Client: My target is protein deglycase: MAAKRALVILAKGAEEIETVVPTDLLRRAGITVTVAGLTCKGPVTCSRDVVICPDCSLEDAAKQGPYDVIVLPGGNLGAQNLAEVPQLC

My starting nanobody is: QVQLVESGGGLVQAGGSLRLSCAASESSFRILFFGWFRQAPGPEREFVATILRSGAFAYYRNSVKGRFTISRDNAKNTVYLQMNNMKPEDTAVYYCAAATYGGILTLGGYDYWGQGTQVTVSS

The two are predicted to dock like this:
């Protein structure tokens, strides 16, 4: 059986609920979920100051796959960081 | 509010190349991904490729990886799909789409859609 895989892209200012809830639900469904930081694998401060540690960087996650789903959590500040060229860690 | 217009479709021989363009009427900071989907007779619309607005991340359907390249020209608000080494199974109507957030590999993750452009690959 081929395992299903999901990618969750996490940037500074993202909504915690939209990051954590999909991750939890997909993992409960037996899907392998990678949470990838937009710029690096270090801790990410989300829109309500919850700090989430991604599993790897987006660059590293892009070398993996295939992914069956890719989730883009909301958040105005997170959306701006996703739209801009990331700065180095 | 955003209108997407595809162009560049047509007839191509197997092994050939074709470049699709998708012009966006305006840019919104809320639109973060641009994607290409396709629909052949029978099956529902399927994911082909998607690109982050910044260009820092692109993702491809496995069957087109290495043959297709998605790219973006921010100055022209235009997304491209370069299709090389084309095969008869690539024959479909190709749709450009734009996403704000959600699942970006599925139809439901995209809020804005073009009307489609026909691509036909002859053997």
């Amino acid at each position: 059986m081929a395992a299903k895989r999901a990618l969750v892209i996490l940037a500074k200012g993202a909504e915690e609920i939209e990051t954590v809830v999909p991750t939890d639900l997909l993992r409960r469904a037996g899907i392998t979920v990678t949470v990838a930081g937009l710029t690096c694998k270090g801790p990410v401060t989300c829109s309500r100051d919850v700090v989430i540690c991604p599993d790897c960087s987006l660059e590293d996650a892009a070398k993996q796959g295939p992914y069956d789903v890719i989730v883009l959590p909301g958040g105005n500040l997170g959306a701006q960081n996703l739209a801009e060229v990331p700065q180095l860690c | 509010q955003v209108q997407l217009v595809e162009s560049g479709g047509g007839l191509v021989q197997a092994g050939g190349s074709l470049r699709l363009s998708c012009a966006a009427s305006e840019s919104s900071f809320r639109i973060l991904f641009f994607g290409w989907f396709r629909q052949a007779p029978g099956p529902e619309r399927e994911f082909v490729a998607t690109i982050l607005r910044s260009g820092a991340f692109a993702y491809y359907r496995n069957s087109v990886k290495g043959r297709f390249t998605i790219s973006r020209d921010n100055a022209k608000n235009t997304v491209y799909l370069q299709m090389n080494n084309m095969k008869p199974e690539d024959t479909a109507v190709y749709y450009c789409a734009a996403a704000t957030y959600g699942g970006i590999l599925t139809l439901g993750g995209y809020d804005y859609w073009g009307q489609g452009t026909q691509v036909t690959v002859s053997s």

Where do they meet?

Consultant: The site centres on the target's Val69–Leu72 strand and hydrophobic neighbours such as Leu7, Leu58 and Leu82. The nanobody's CDR3 loop pairs with that strand, while CDR1 and CDR2 add side-chain contacts. Numbering is sequential along each chain, not by an antibody scheme. All structures and binding effects here are computed and would need checking by experiment.

Client: What does I104L do in CDR3?

Consultant: Ile104 rests against target Ile70, and their backbones share a hydrogen bond. The mutant ranks worse than the start. It has no reliable pose, so I can only infer that leucine's different branching fits less well.

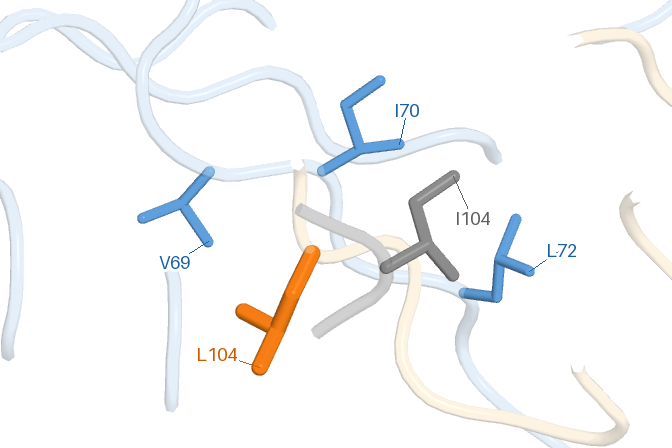
I104L beside target Val69, Ile70 and Leu72, with the old side chain gray, the new one orange and target residues blue. The close-ups each come from a single predicted structure, whose polar contacts are dashed; the text follows the consensus of the predictions, so the two can differ.

Client: And F57D, in CDR2?

Consultant: Phe57 nestles among target Leu7, Leu58, Ala62 and Ile70. Predicted affinity decreases, and no clear binding mode emerges. A charged aspartate probably suits this greasy patch poorly.

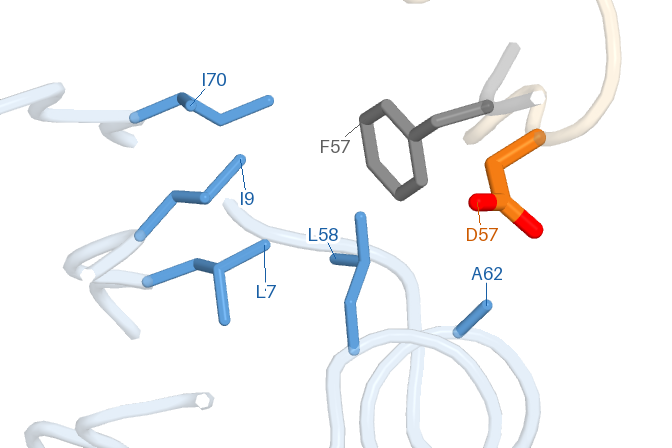
F57D with target Leu7, Leu58, Ala62 and Ile70.

Client: What about adding a ring with G102F?

Consultant: Gly102 makes a backbone hydrogen bond with target Leu72. The predicted effect is negative, with the complex left uncertain. A bulky ring may crowd the closely paired backbones.

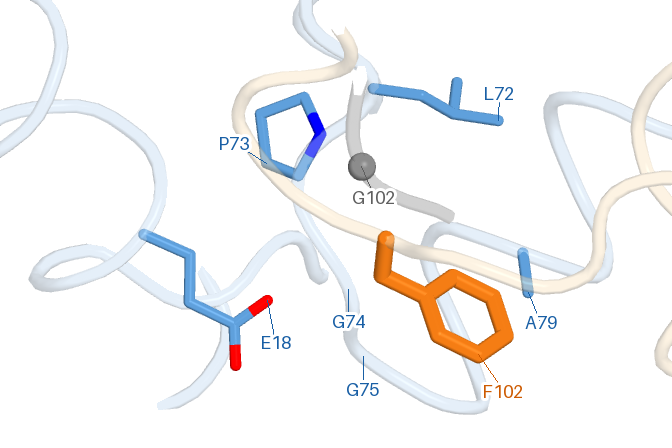
G102F overlaid on the earlier pose, near target Leu72, Pro73 and Gly74.

Client: How does L32G fare in CDR1?

Consultant: Leu32 contacts target Leu72 and Leu82. This mutant is expected to be a weaker binder and cannot be placed reliably. Glycine removes the side chain and may also loosen the loop.

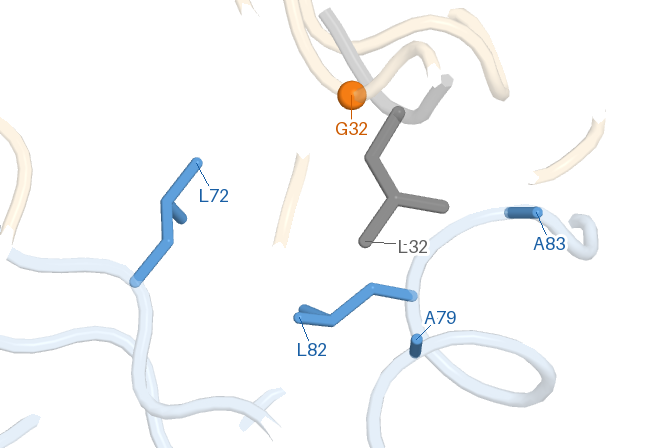
L32G near target Leu72 and Leu82.

Client: Suppose CDR3 takes Y101P/L105V?

Consultant: Tyr101 lies against target Gly74, and Leu105 against target Tyr67 through Ile70. The pair is a predicted loss, without a dependable pose. Proline could distort the loop or valine could fall short, but their effects cannot be separated.

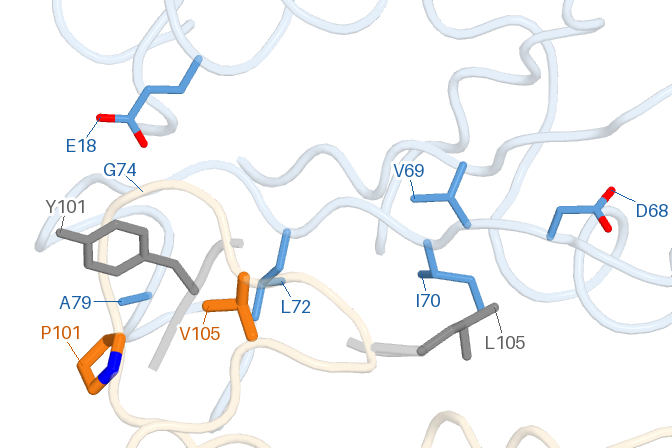
Y101P/L105V overlaid on the earlier pose, with target Asp68, Val69, Ile70 and Gly74.

Client: And S54G/T100E?

Consultant: Ser54 in CDR2 only grazes target Leu82 through Val85, and Thr100 in CDR3 brushes target Leu72. The mutant ranks worse, and its placement is unclear. Such faint contacts do not explain the result.

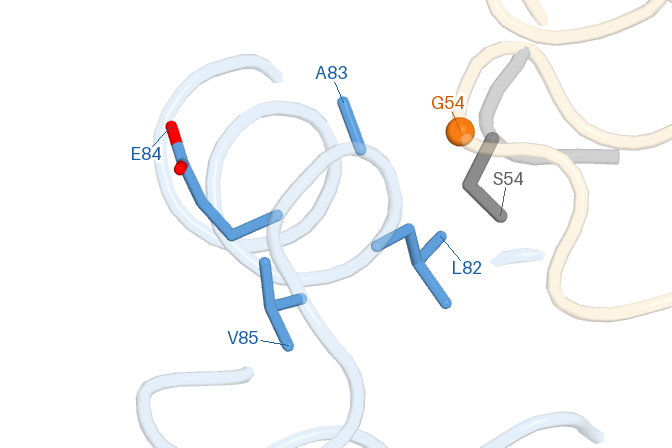
S54G beside target Leu82 through Val85.

Client: What happens with F57P/T100A?

Consultant: This replaces the ring in the target's Leu7–Leu58 patch and the threonine skimming target Leu72. Predicted affinity decreases, with no convincing pose. I suspect the missing ring, though this pair does not isolate it.

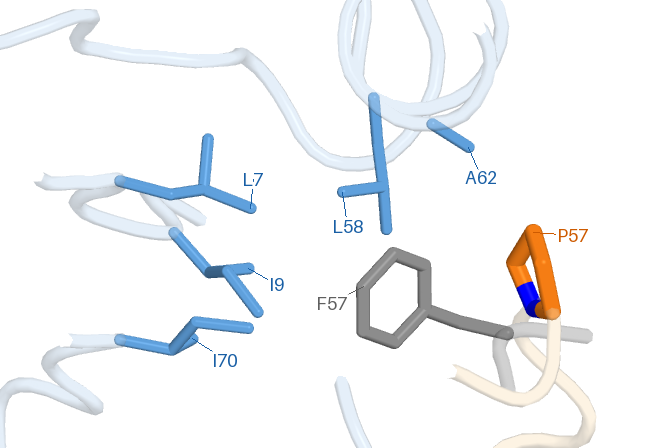
F57P overlaid on the earlier pose, among target Leu7, Leu58 and Ile70.

Client: Back in CDR1, what about L32A?

Consultant: This shortens the leucine that meets target Leu72 and Leu82. It is a predicted gain and becomes the best design so far. Ala32 only brushes target Leu72, so added contact is not the explanation. Since glycine ranks worse, a methyl group may relieve crowding while keeping the loop ordered.

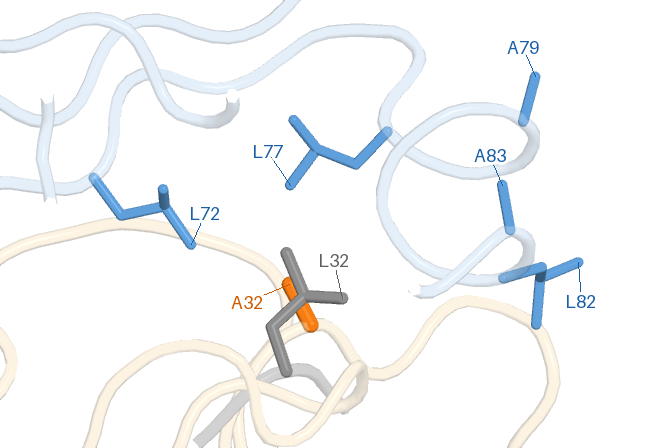
L32A near target Leu72, Ala79 and Leu82.

Client: With Ala32 kept, what does F57P do alone?

Consultant: Phe57 now touches target Ile9 as well as Leu7, Leu58, Ala62 and Ile70. The predicted loss is large, and no trustworthy pose remains. Proline probably cannot fill the ring's space and may also strain the backbone.

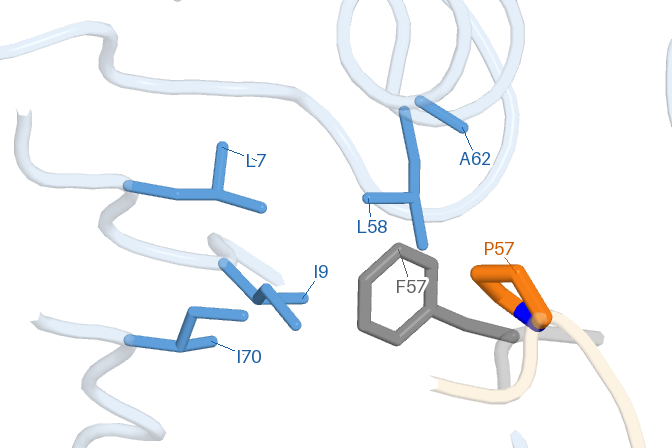
F57P overlaid on the earlier pose, with target Leu7, Ile9, Leu58, Ala62 and Ile70.

Client: How about G103L in CDR3?

Consultant: Gly103 hardly reaches target Ile70. Predicted affinity increases, so G103L joins L32A in the best design so far. Leu103 settles against target Val71, probably adding hydrophobic contact along the strand.

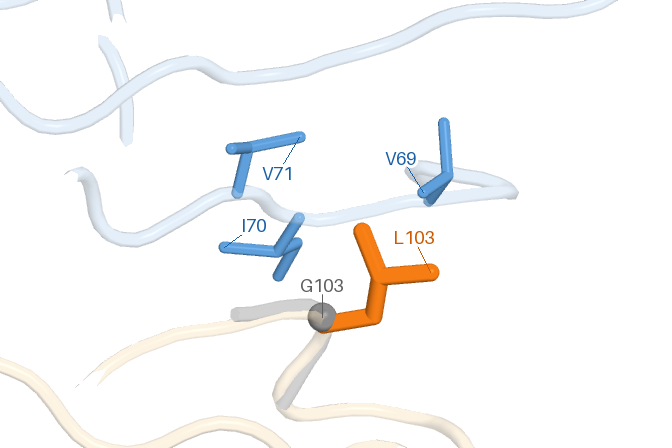
G103L alongside target Val69, Ile70 and Val71.

Client: What if the CDR2 ring changes through F57H?

Consultant: Phe57 still spans the hydrophobic patch around target Leu7 and Leu58. The mutant ranks far worse. His57 keeps only target Leu58, and binder Tyr59 loses its packing and hydrogen bond with target Tyr67, although binder Tyr101 picks up target Glu18. A smaller, more polar ring seems unable to anchor this region.

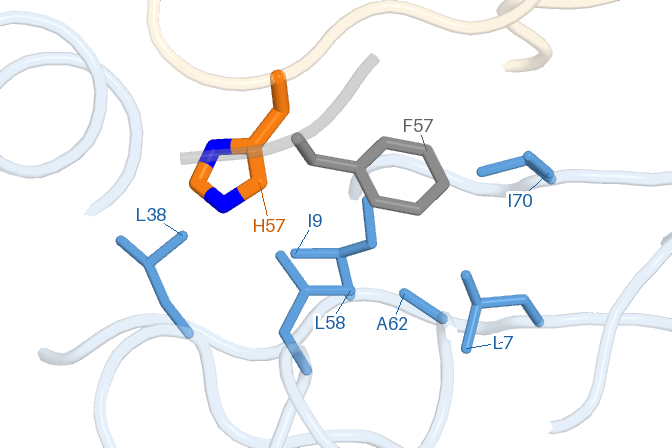
F57H among target Leu7, Ile9, Leu58 and Ile70.

Client: And S54E/G102Y?

Consultant: In the best design so far, Ser54 sits against target Leu82 and hydrogen-bonds to its backbone through both backbone and side chain. Gly102 pairs with target Leu72. The predicted effect is strongly negative, leaving the pose unresolved. Either larger residue might disrupt these close approaches, so neither takes the blame alone.

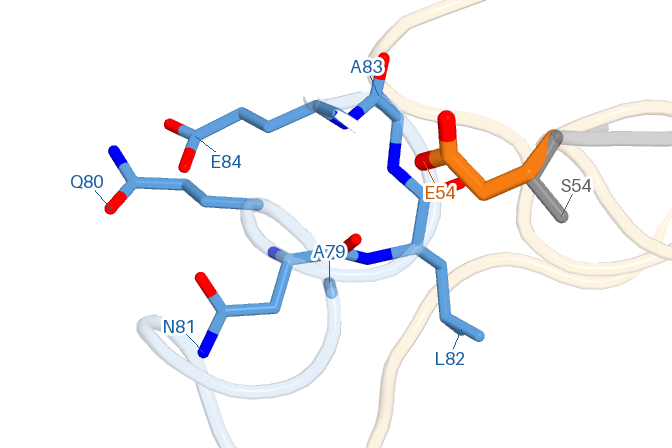
S54E overlaid on the earlier pose, near target Asn81, Leu82 and Ala83.

Client: What does removing a hydroxyl with Y59F do?

Consultant: Tyr59 in CDR2 contacts target Tyr67 and Ile70 and hydrogen-bonds to the Tyr67 backbone. The mutant is expected to be a much weaker binder. Phe59 keeps both ring contacts but lacks that bond, and binder Ser54 loses its side-chain bond to target Leu82. The hydroxyl likely helps position the whole loop.

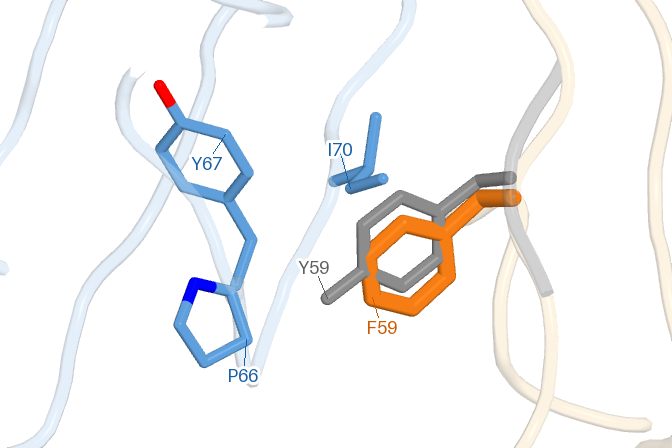
Y59F beside target Pro66, Tyr67 and Ile70.

Client: How does A56V/I104M compare?

Consultant: Ala56 in CDR2 lightly touches target Leu38 and Leu58, while Ile104 has its packing and backbone bond with target Ile70. The pair ranks better, and both mutations are carried forward. Val56 grazes target Leu38 and Gln87, Met104 preserves both Ile70 interactions, and binder Leu52 gains contact with target Leu72. Unbranched methionine may adapt where leucine does not, but either mutation could be responsible.

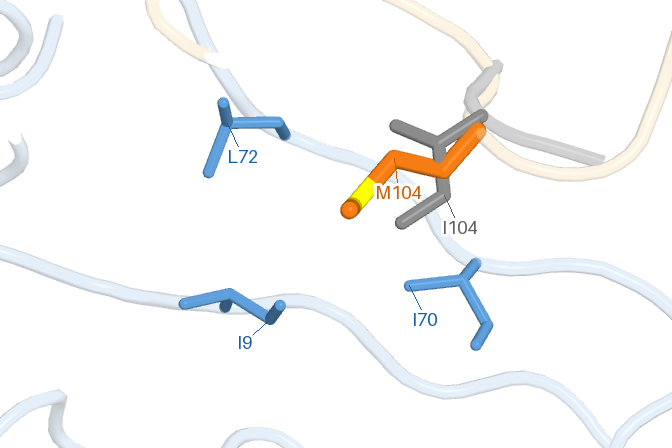
I104M with target Ile9, Ile70 and Leu72.

Client: What about L52S?

Consultant: Leu52 in CDR2 now bridges target Leu72 and Leu82. Predicted affinity decreases sharply, and the nanobody has no well-defined placement. Small, polar serine presumably leaves those leucines poorly covered.

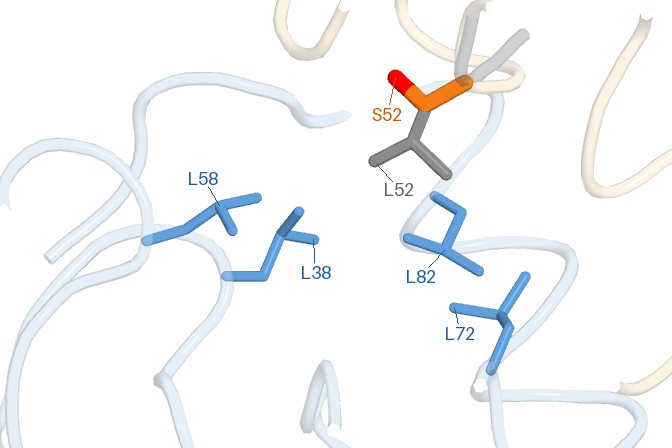
L52S overlaid on the earlier pose, near target Leu72 and Leu82.

Client: And Y101T in CDR3?

Consultant: Tyr101 leans on target Gly74. Predicted affinity is essentially unchanged, and the best design so far keeps tyrosine. Thr101 hydrogen-bonds to the backbones of target Leu72 and Gly74, while binder Ser54 loses contact with target Ala83. These changes may offset each other.

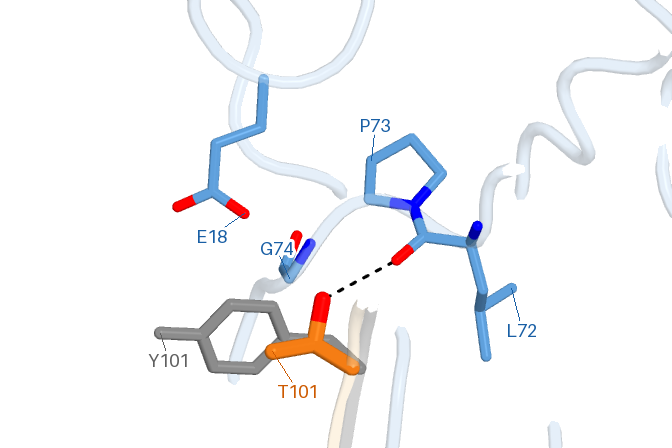
Y101T near target Glu18, Leu72 and Gly74.

Client: Which design is best overall?

Consultant: The one carrying L32A/A56V/G103L/I104M, which ranks far better than the start and has a confidently predicted interface: QVQLVESGGGLVQAGGSLRLSCAASESSFRIAFFGWFRQAPGPEREFVATILRSGVFAYYRNSVKGRFTISRDNAKNTVYLQMNNMKPEDTAVYYCAAATYGLMLTLGGYDYWGQGTQVTVSS

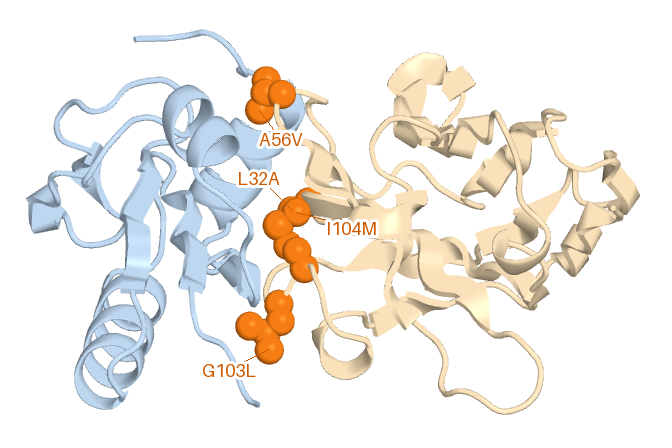
The whole final complex, with the target pale blue, the binder pale orange and side chains changed from the start as orange spheres.

Client: So what does this target want from a binder?

Consultant: The predictions favor hydrophobic packing around hydrogen bonds to the target's backbone. In CDR3, Gly102 and Met104 pair with target Leu72 and Ile70, while Leu103 and Leu105 cover the strand's nonpolar side chains. Binder position 101 accepts tyrosine or threonine.

In CDR2, they favor a large nonpolar ring at 57 for the patch around target Leu7 and Leu58, leucine at 52 for target Leu72 and Leu82, and tyrosine at 59 for its bond to target Tyr67. Binder Ser54 adds a bond to target Leu82. In CDR1, Phe33 covers target Leu72, and alanine is preferred at 32.

They disfavor aspartate, histidine or proline at binder position 57, serine at 52, phenylalanine at 59, glycine at 32, leucine at 104 and a bulky ring at 102.